# Mutating an antibody Fv against a DUF2288 protein

The target was a DUF2288 domain-containing protein from Bacteriovoracales, and the sequence used may represent just one domain of it.

Target sequence: MSKELKDKLKEEIDQASWAMLEDHYKRGAVFLVNKVELEDVGVALATDDTQKVKLWLDNEELVKVDEPHQKEWEKTANEKNFKFLIIQPYVLIQLLN

Starting Fv: VH: QVQLVQSGAEVKKPGSSVKVSCEASGVTFKYEAFSWVRQAPGQGLEWMGGIAIYSGLTNYAQKFQGRVTITADGLTSTVYMELSRLRSEDTAVYFCARILGFRSGGLGALAIWGQGTMVTVSA VL: DIQMTQSPSSLSASVGDRVTITCRASQSVDYQLNWYQQKPGKAPSLLIFSATLLRSGVPSRFSGSGSGTDFTLTISSLQPEDFATYYCQQDASSPQTFGQGTKVEIK

Folding the sequences together gives this model.
């Protein structure tokens, strides 16, 4: 089940600029995924795996995007610097490179 | 790579039924969700209903309630739309479309569309 | 049902023009608003989803804005291949209603 769901979510990862994400940031929906695979966080959210999500929040692998991020990323707002995955209501992002 | 291939054009008499198929390839079918949308000649797009395969949940527009049935066959990765008691105003191109993302409710953006199936209803 | 009203119904513009199409929902759909392009004889294609997120492969001259009830699709510099009909659609509630469409014609 979870491997198959992971493969589906991986297919739906796309790229975005900060300009595309900004309104979602303003509604508090944007979360940064650092080194963990984006689709692994997606599966955990989709299956309500609260233990994994809490672990990643505690160790800062999953971080709510805040003002310092916004200030940095608006400098290149129109460049596609992120990959993203939507697990409603959240928008999960990860830096390219 | 996801592709949706629909069954061929049909000519039907008023009062009959039509069943249009939509075969999905390149997917893990059980995690998919699909919508059916129609377009009468020269008209806009009209949402008819949808199905989320994982939950089995279906949604139908009230306009089509009692006349439309959306089903799926996991063995063939095929979604079906059946419309009964056909009238001349049901003449349209019928599209299936894959819903973006994992959606347990069967609502979402329509990312990949089938080629369309023309259904003509005439006496 | 949530009614979606597009404005204008049609427009004529020249290559290079900035084109703006609006979509109004009869009640709030938050960010759950999609835009599609349809060329004659073809299935629609998804341009923008979640109000502002551009589909992969869609030119950057397309952008979306708005939330709640009022939404805008913008083409910053119209190209000959953008001659098409554009539809908005909400996905917040069943039925997932479409706007009536906006036909964009090259002047």
């Amino acid at each position: 089940m979870s491997k198959e769901l992971k493969d589906k979510l991986k297919e739906e990862i796309d790229q975005a600029s900060w300009a595309m994400l900004e309104d979602h940031y303003k509604r508090g929906a944007v979360f940064l995924v650092n080194k963990v695979e984006l689709e692994d966080v997606g599966v955990a959210l989709a299956t309500d795996d609260t233990q994994k999500v809490k672990l990643w929040l505690d160790n800062e692998e999953l971080v709510k995007v805040d003002e310092p991020h916004q200030k940095e990323w608006e400098k290149t707002a129109n460049e596609k610097n992120f990959k993203f995955l939507i697990i409603q209501p959240y928008v999960l992002i990860q830096l390219l490179n | 790579q996801v592709q949706l291939v629909q069954s061929g054009a049909e000519v039907k008499k008023p009062g009959s039924s039509v069943k249009v198929s939509c075969e999905a390839s390149g997917v893990t079918f059980k995690y998919e969700a699909f919508s059916w949308v129609r377009q009468a000649p020269g008209q806009g797009l009209e949402w008819m209903g949808g199905i989320a395969i994982y939950s089995g949940l279906t949604n139908y527009a009230q306009k089509f309630q009692g006349r439309v049935t959306i089903t799926a066959d996991g063995l063939t990765s095929t979604v079906y739309m059946e419309l009964s008691r056909l009238r001349s105003e049901d003449t349209a191109v019928y599209f299936c479309a894959r819903i973006l993302g994992f959606r347990s409710g069967g609502l979402g953006a329509l990312a990949i569309w089938g080629q369309g199936t023309m259904v003509t209803v005439s006496a | 049902d949530i009614q979606m009203t597009q404005s204008p119904s049609s427009l004529s513009a020249s290559v290079g023009d900035r084109v703006t199409i609006t979509c109004r929902a009869s009640q709030s759909v938050d960010y759950q608003l999609n835009w599609y392009q349809q060329k004659p004889g073809k299935a629609p294609s998804l341009l923008i989803f979640s109000a502002t997120l551009l589909r992969s492969g869609v030119p950057s001259r397309f952008s979306g804005s708005g939330s709640g009830t009022d939404f805008t699709l913008t083409i910053s510099s119209l190209q000959p291949e953008d001659f098409a009909t554009y539809y908005c659609q909400q996905d917040a509630s069943s039925p997932q209603t479409f706007g009536q469409g906006t036909k964009v014609e090259i002047k």

The site ran from a charged N-terminal helix (E4, K8, E11, E12), past D14, to a surface formed by helical M20 and H24 and strand residues F84 and I86. VH initially covered the N-terminal helix, while VL, mainly through CDR-L2, met D14 and the surface around M20.

Numbering is sequential along each chain; binder residues carry VH or VL, and unprefixed residues belong to the target. All structures and binding outcomes here were predicted by computation, and none came from an assay. Each candidate was built on, and compared with, the best design up to then, called the working design.

## 1. VL L53P

VL L53, in CDR-L2, packed against M20, F84 and I86. With proline there, predicted affinity was lower. The complex could not be modelled reliably, but proline has less reach than leucine and restricts the backbone, so it probably fitted this hydrophobic patch poorly.

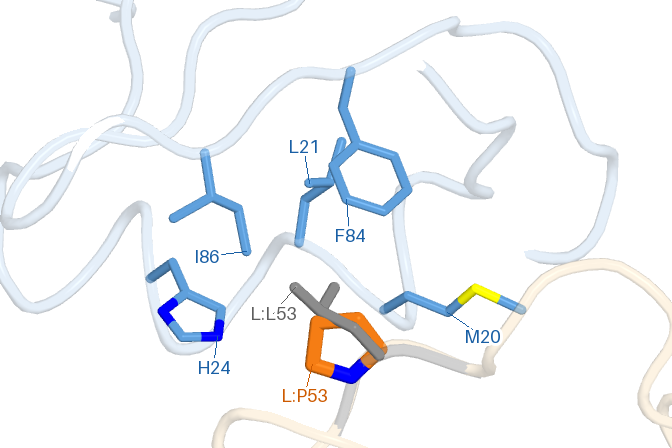
VL L53P laid onto the earlier pose near M20, F84 and I86, with the old side chain gray, the new one orange and target residues blue. Here and below, any dashes link polar atoms that lie close in one sampled model; only those that persist from model to model count as bonds in the text.

## 2. VH E32R

VH E32, in CDR-H1, lay against K8 and formed a salt bridge with it. Reversing the charge lowered predicted affinity. No dependable pose emerged, though losing the partner for K8 and putting a positive charge beside it was a plausible cause.

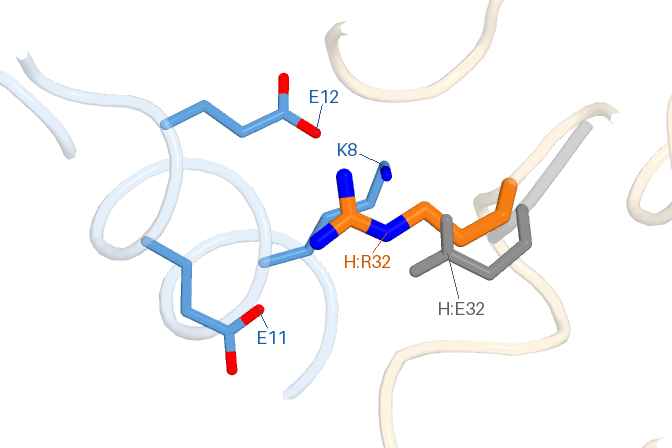
VH E32R laid onto the earlier pose, with K8, E11 and E12.

## 3. VH E32V

This candidate replaced the same K8-pairing glutamate with a small, neutral valine. Predicted affinity was again lower, and the binding mode uncertain. Since valine brings no charge repulsion, the two substitutions together suggested that the acidic side chain itself mattered.

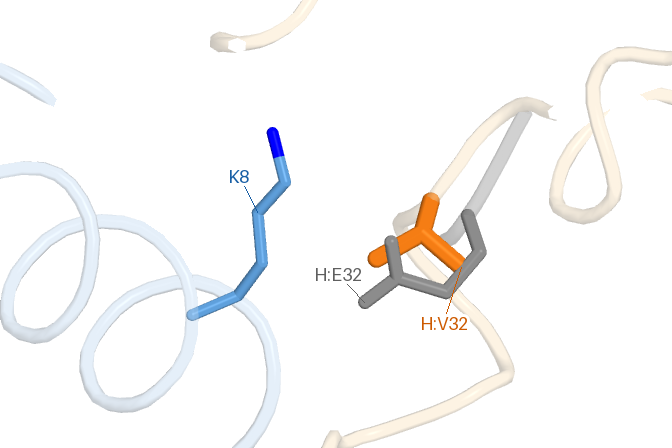
VH E32V beside K8.

## 4. VL S56K

VL S56, at the end of CDR-L2, hydrogen-bonded to D14 through its backbone. Lysine gave a much higher predicted affinity, and the candidate became the working design. VL K56 kept that bond, packed against D14 and added a hydrogen bond to the backbone of E11. Its length and positive charge probably suited this acidic stretch, although no salt bridge appeared.

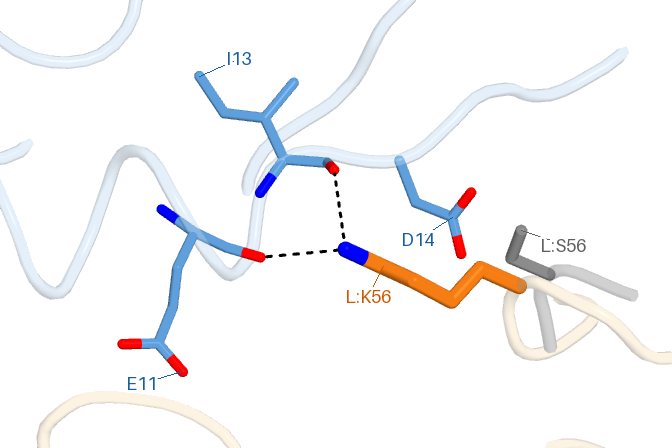
VL S56K with E11, I13 and D14.

## 5. VH G101M/F102L

In CDR-H3, the backbone of VH G101 hydrogen-bonded to K8 and E12, while VH F102 packed on L5 and A46. Predicted affinity was far lower for the double mutant. VH M101 touched I86 but lacked the glycine's hydrogen bonds, and VH L102 lay against L5 and K8, no longer reaching A46. Either change could have disturbed the loop's fit against the helix.

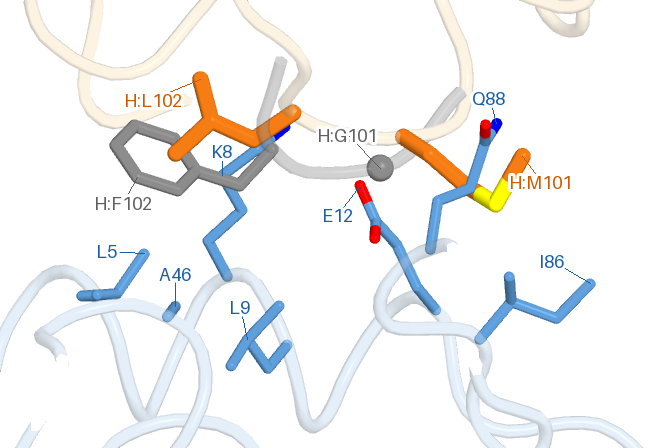
VH G101M/F102L among L5, K8, E12, A46 and I86.

## 6. VH Y31R/VL T52L

VH Y31, in CDR-H1, covered E4, L5 and K8 and hydrogen-bonded to the M1 backbone. VL T52, in CDR-L2, hydrogen-bonded to H24 and the M20 backbone. Changing both left predicted affinity much lower, with no trustworthy pose. Leucine cannot replace threonine's hydroxyl, and arginine may have been unwelcome near K8, but their effects could not be separated.

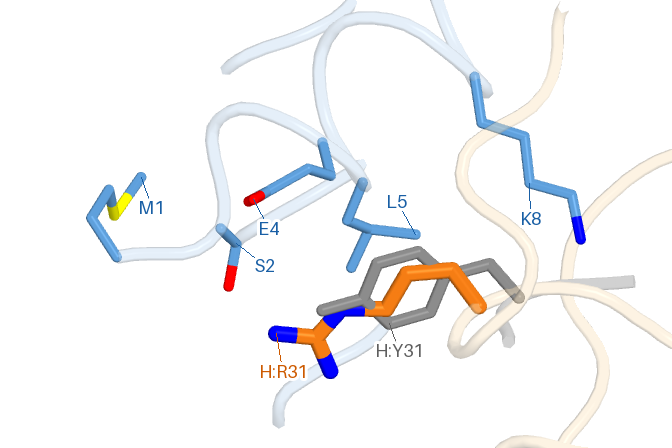
VH Y31R with M1, E4, L5 and K8.

## 7. VL R55Q

VL R55, in CDR-L2, only grazed D14. Even so, predicted affinity fell sharply with glutamine. The new side chain made similarly marginal contact, so the direct interactions did not explain the loss.

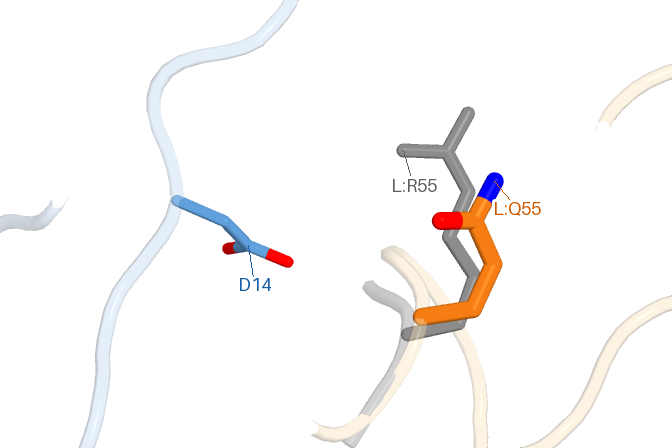
VL R55Q near D14.

## 8. VL R55K

Lysine preserved the charge of VL R55, the arginine that brushed D14. This candidate also had a far lower predicted affinity. Contact with D14 remained faint and offered no explanation, but positive charge alone was apparently insufficient in this design.

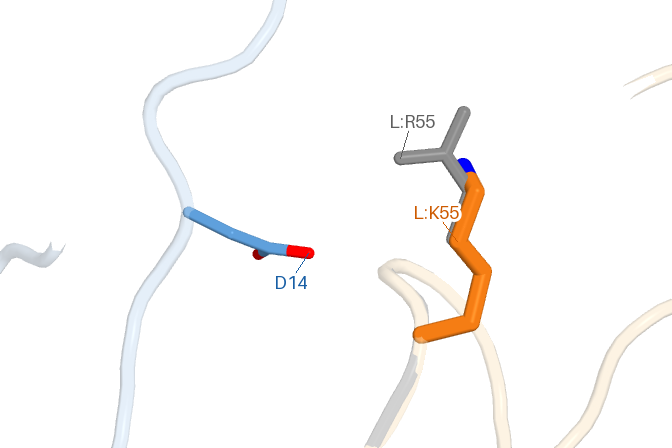
VL R55K near D14.

## 9. VH Y31R/VL F49L

The arginine substitution at VH Y31, which spanned M1, E4, L5 and K8, was now paired with leucine at VL F49, a framework residue resting on F84. Predicted affinity was lower. VH R31 retained only packing on E4, and VL L49 touched I86 instead of F84. Elsewhere, VH K30 gained packing on E4, VL Y31 on D23 and VL Q32 on Q88, while VH R103 lost its hydrogen bond to Q88. The additions seemingly failed to offset what was given up.

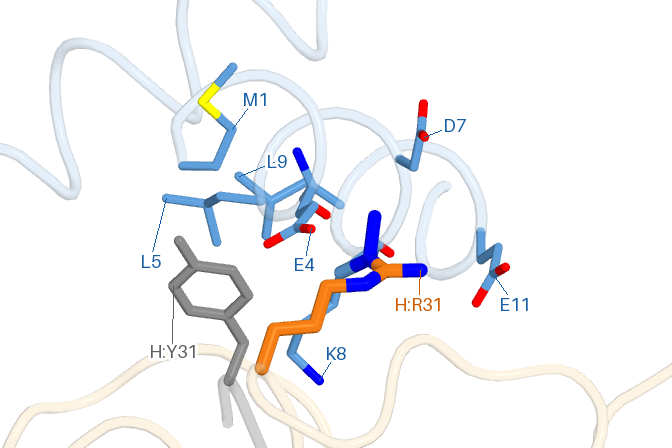
VH Y31R with M1, E4, L5, K8 and neighbouring residues.

## 10. VH T28N

VH T28, in CDR-H1, packed against E4. Asparagine left predicted affinity essentially unchanged, and the working design kept threonine. VH N28 made the same contact, suggesting that either small polar side chain could serve.

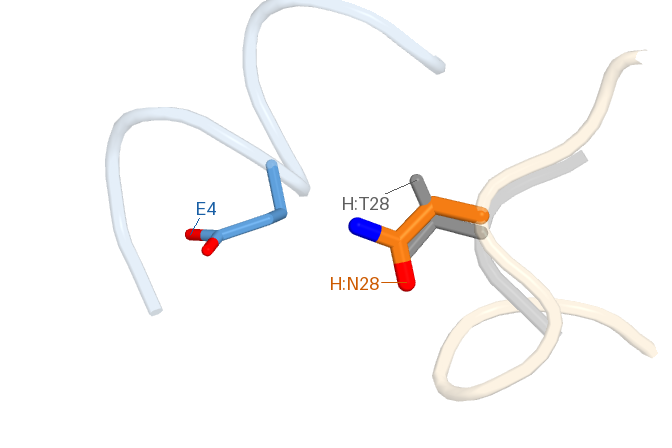
VH T28N beside E4.

## 11. VH Y31L/L100K

VH Y31 packed along the first helix and bonded to the M1 backbone, whereas VH L100, in CDR-H3, scarcely reached E12. Together the mutations gave higher predicted affinity, and both entered the working design. VH L31 gave up the hydrogen bond but packed on M1, E4 and K8. VH K100 formed a salt bridge with E12, and VH F102 gained contact with K8. Adding a charge pair while preserving nonpolar cover was a likely benefit, though neither mutation could be credited alone.

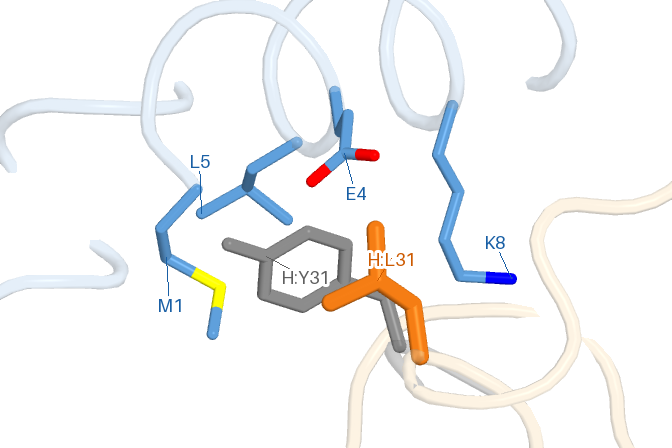
VH Y31L with M1, E4, L5 and K8.

## 12. VL T52S/L53N

VL T52 hydrogen-bonded to H24 and the M20 backbone, and VL L53 packed on M20, F84 and I86. The pair of mutations brought a large drop in predicted affinity and left the pose unresolved. Serine keeps a hydroxyl, so a polar asparagine on the hydrophobic patch was the more obvious suspect, but it was never tried by itself.

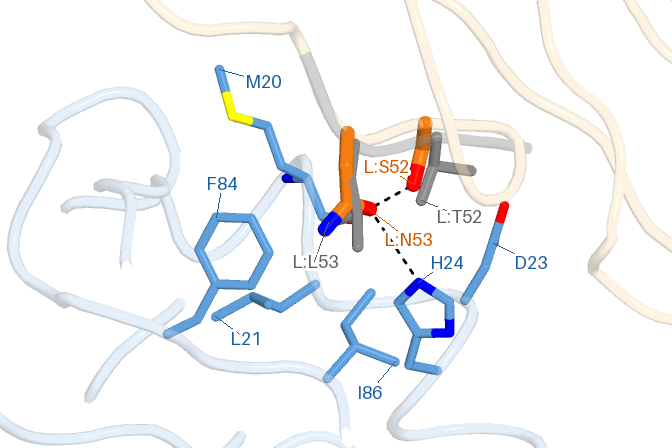
VL T52S/L53N with M20, H24, F84 and I86.

## 13. VL R55K

Lysine again replaced VL R55, still barely in reach of D14, now in the design carrying VH Y31L/L100K. This time predicted affinity was about the same, and arginine was retained. Contact with D14 stayed marginal. The contrast with candidate 8 may have reflected the changed background or uncertainty in the prediction; the contacts did not account for it.

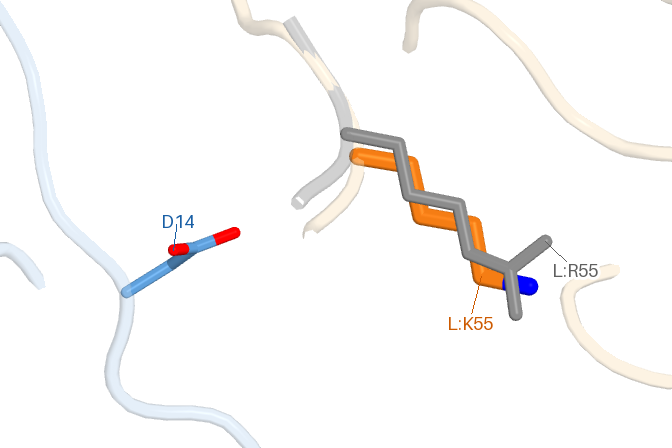
VL R55K and nearby D14.

## 14. VH L57A/VL L54Q

VH L57, in CDR-H2, had no persistent contact with the target, while VL L54, in CDR-L2, packed on M20. Predicted affinity was higher, and the working design took both mutations. VL Q54 kept the M20 packing and added a hydrogen bond to K80, VH K100 gained a salt bridge with D14, and VH A57 still made no lasting contact. Glutamine plausibly suited a spot needing a nonpolar stem and a polar tip, although an indirect contribution from alanine could not be excluded.

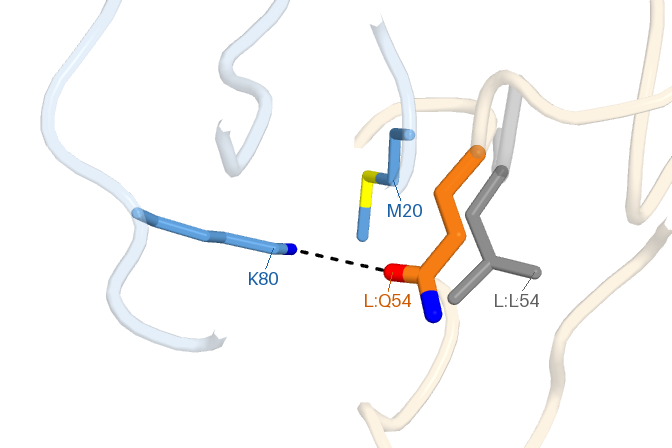
VL L54Q with M20 and K80.

## 15. VH T28K/G101N

VH T28 rested on E4, and VH G101 made backbone hydrogen bonds to K8 and E12. The combination lowered predicted affinity. VH K28 added a salt bridge with E4, but VH N101 kept only the bond to E12. VH R103 gained packing on Q88 while losing a hydrogen bond to the A46 backbone; VH L31 also lost contact with L5, and VH F102 with K8. A shift in CDR-H3 may have outweighed the new charge pair.

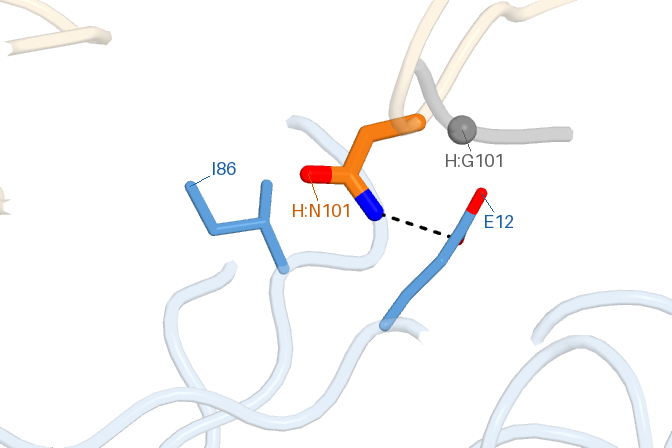
VH G101N with E12 and I86.

## 16. VH G101R

Here VH G101, with its backbone bonds to K8 and E12, was changed alone. Arginine produced a far lower predicted affinity. It packed on I86, but those bonds disappeared, along with the contacts of VH L31 with L5, VH F102 with K8 and VH R103 with A46. All three replacements for this glycine had cost backbone bonding, suggesting that a side chain kept the loop from seating closely.

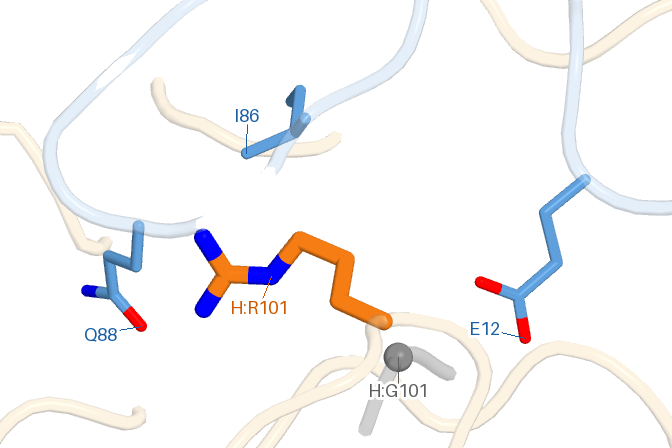
VH G101R with E12, I86 and Q88.

## 17. VH K100N

In the working design, VH K100 formed a salt bridge with D14. Predicted affinity was lower with asparagine. VH N100 only brushed E12, and VH R103 lost both its bond to the A46 backbone and a salt bridge with D48. Lysine's reach and charge probably helped anchor CDR-H3 to the acidic residues.

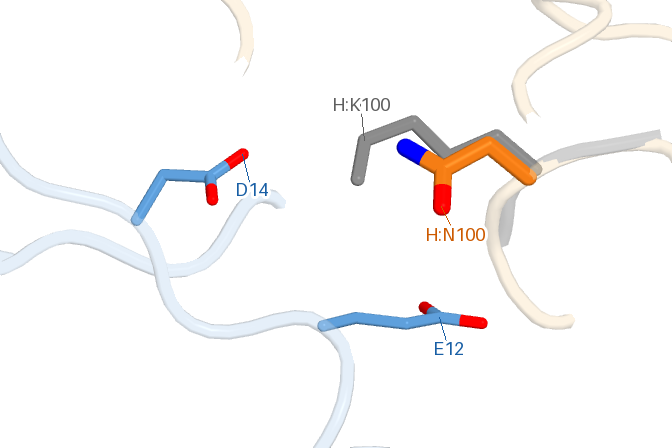
VH K100N with E12 and D14.

## The resulting design

Candidate 14 was the best overall, carrying VH Y31L/L57A/L100K and VL L54Q/S56K. Its predicted affinity was much higher than that of the starting Fv, and its interface was modelled with confidence.

Final Fv: VH: QVQLVQSGAEVKKPGSSVKVSCEASGVTFKLEAFSWVRQAPGQGLEWMGGIAIYSGATNYAQKFQGRVTITADGLTSTVYMELSRLRSEDTAVYFCARIKGFRSGGLGALAIWGQGTMVTVSA VL: DIQMTQSPSSLSASVGDRVTITCRASQSVDYQLNWYQQKPGKAPSLLIFSATLQRKGVPSRFSGSGSGTDFTLTISSLQPEDFATYYCQQDASSPQTFGQGTKVEIK

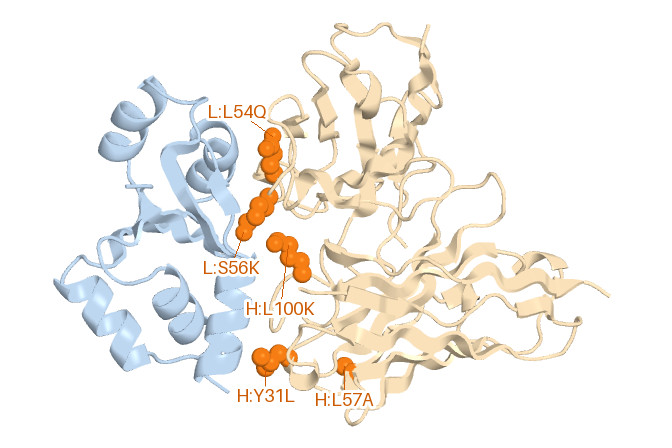
The final complex, with the target pale blue, the binder pale orange and the side chains that differ from the start as orange spheres.

## What the predictions favored

Along the N-terminal helix and nearby acidic residues, the predictions favored complementary charges: an acid at VH 32 for K8 and a long, basic side chain at VH 100 for E12 or D14. VH K30 paired with E4, VH R98 with E11 and VH R103 with D48, though none was mutated. VH L31 and VH F102 supplied nonpolar cover over L5 and K8, while glycine at VH 101 allowed close backbone bonding.

On the VL side, the favored arrangement placed VL F49 and VL L53 on the hydrophobic F84/I86 patch, the hydroxyl of VL T52 by M20 and H24, and VL Q54 between M20 and K80. Lysine at VL 56 gave the largest single-mutation gain in predicted affinity, although its contacts did not persist in the final model.

The changes to avoid, on these predictions, were removing the acid at VH 32, adding a side chain at VH 101, shortening and neutralizing VH K100, and putting proline at VL 53. Arginine at VH 31 and asparagine at VL 53 were also suspect, on evidence from paired mutations only. VL R55 was safest left alone, despite how little of the target it touched.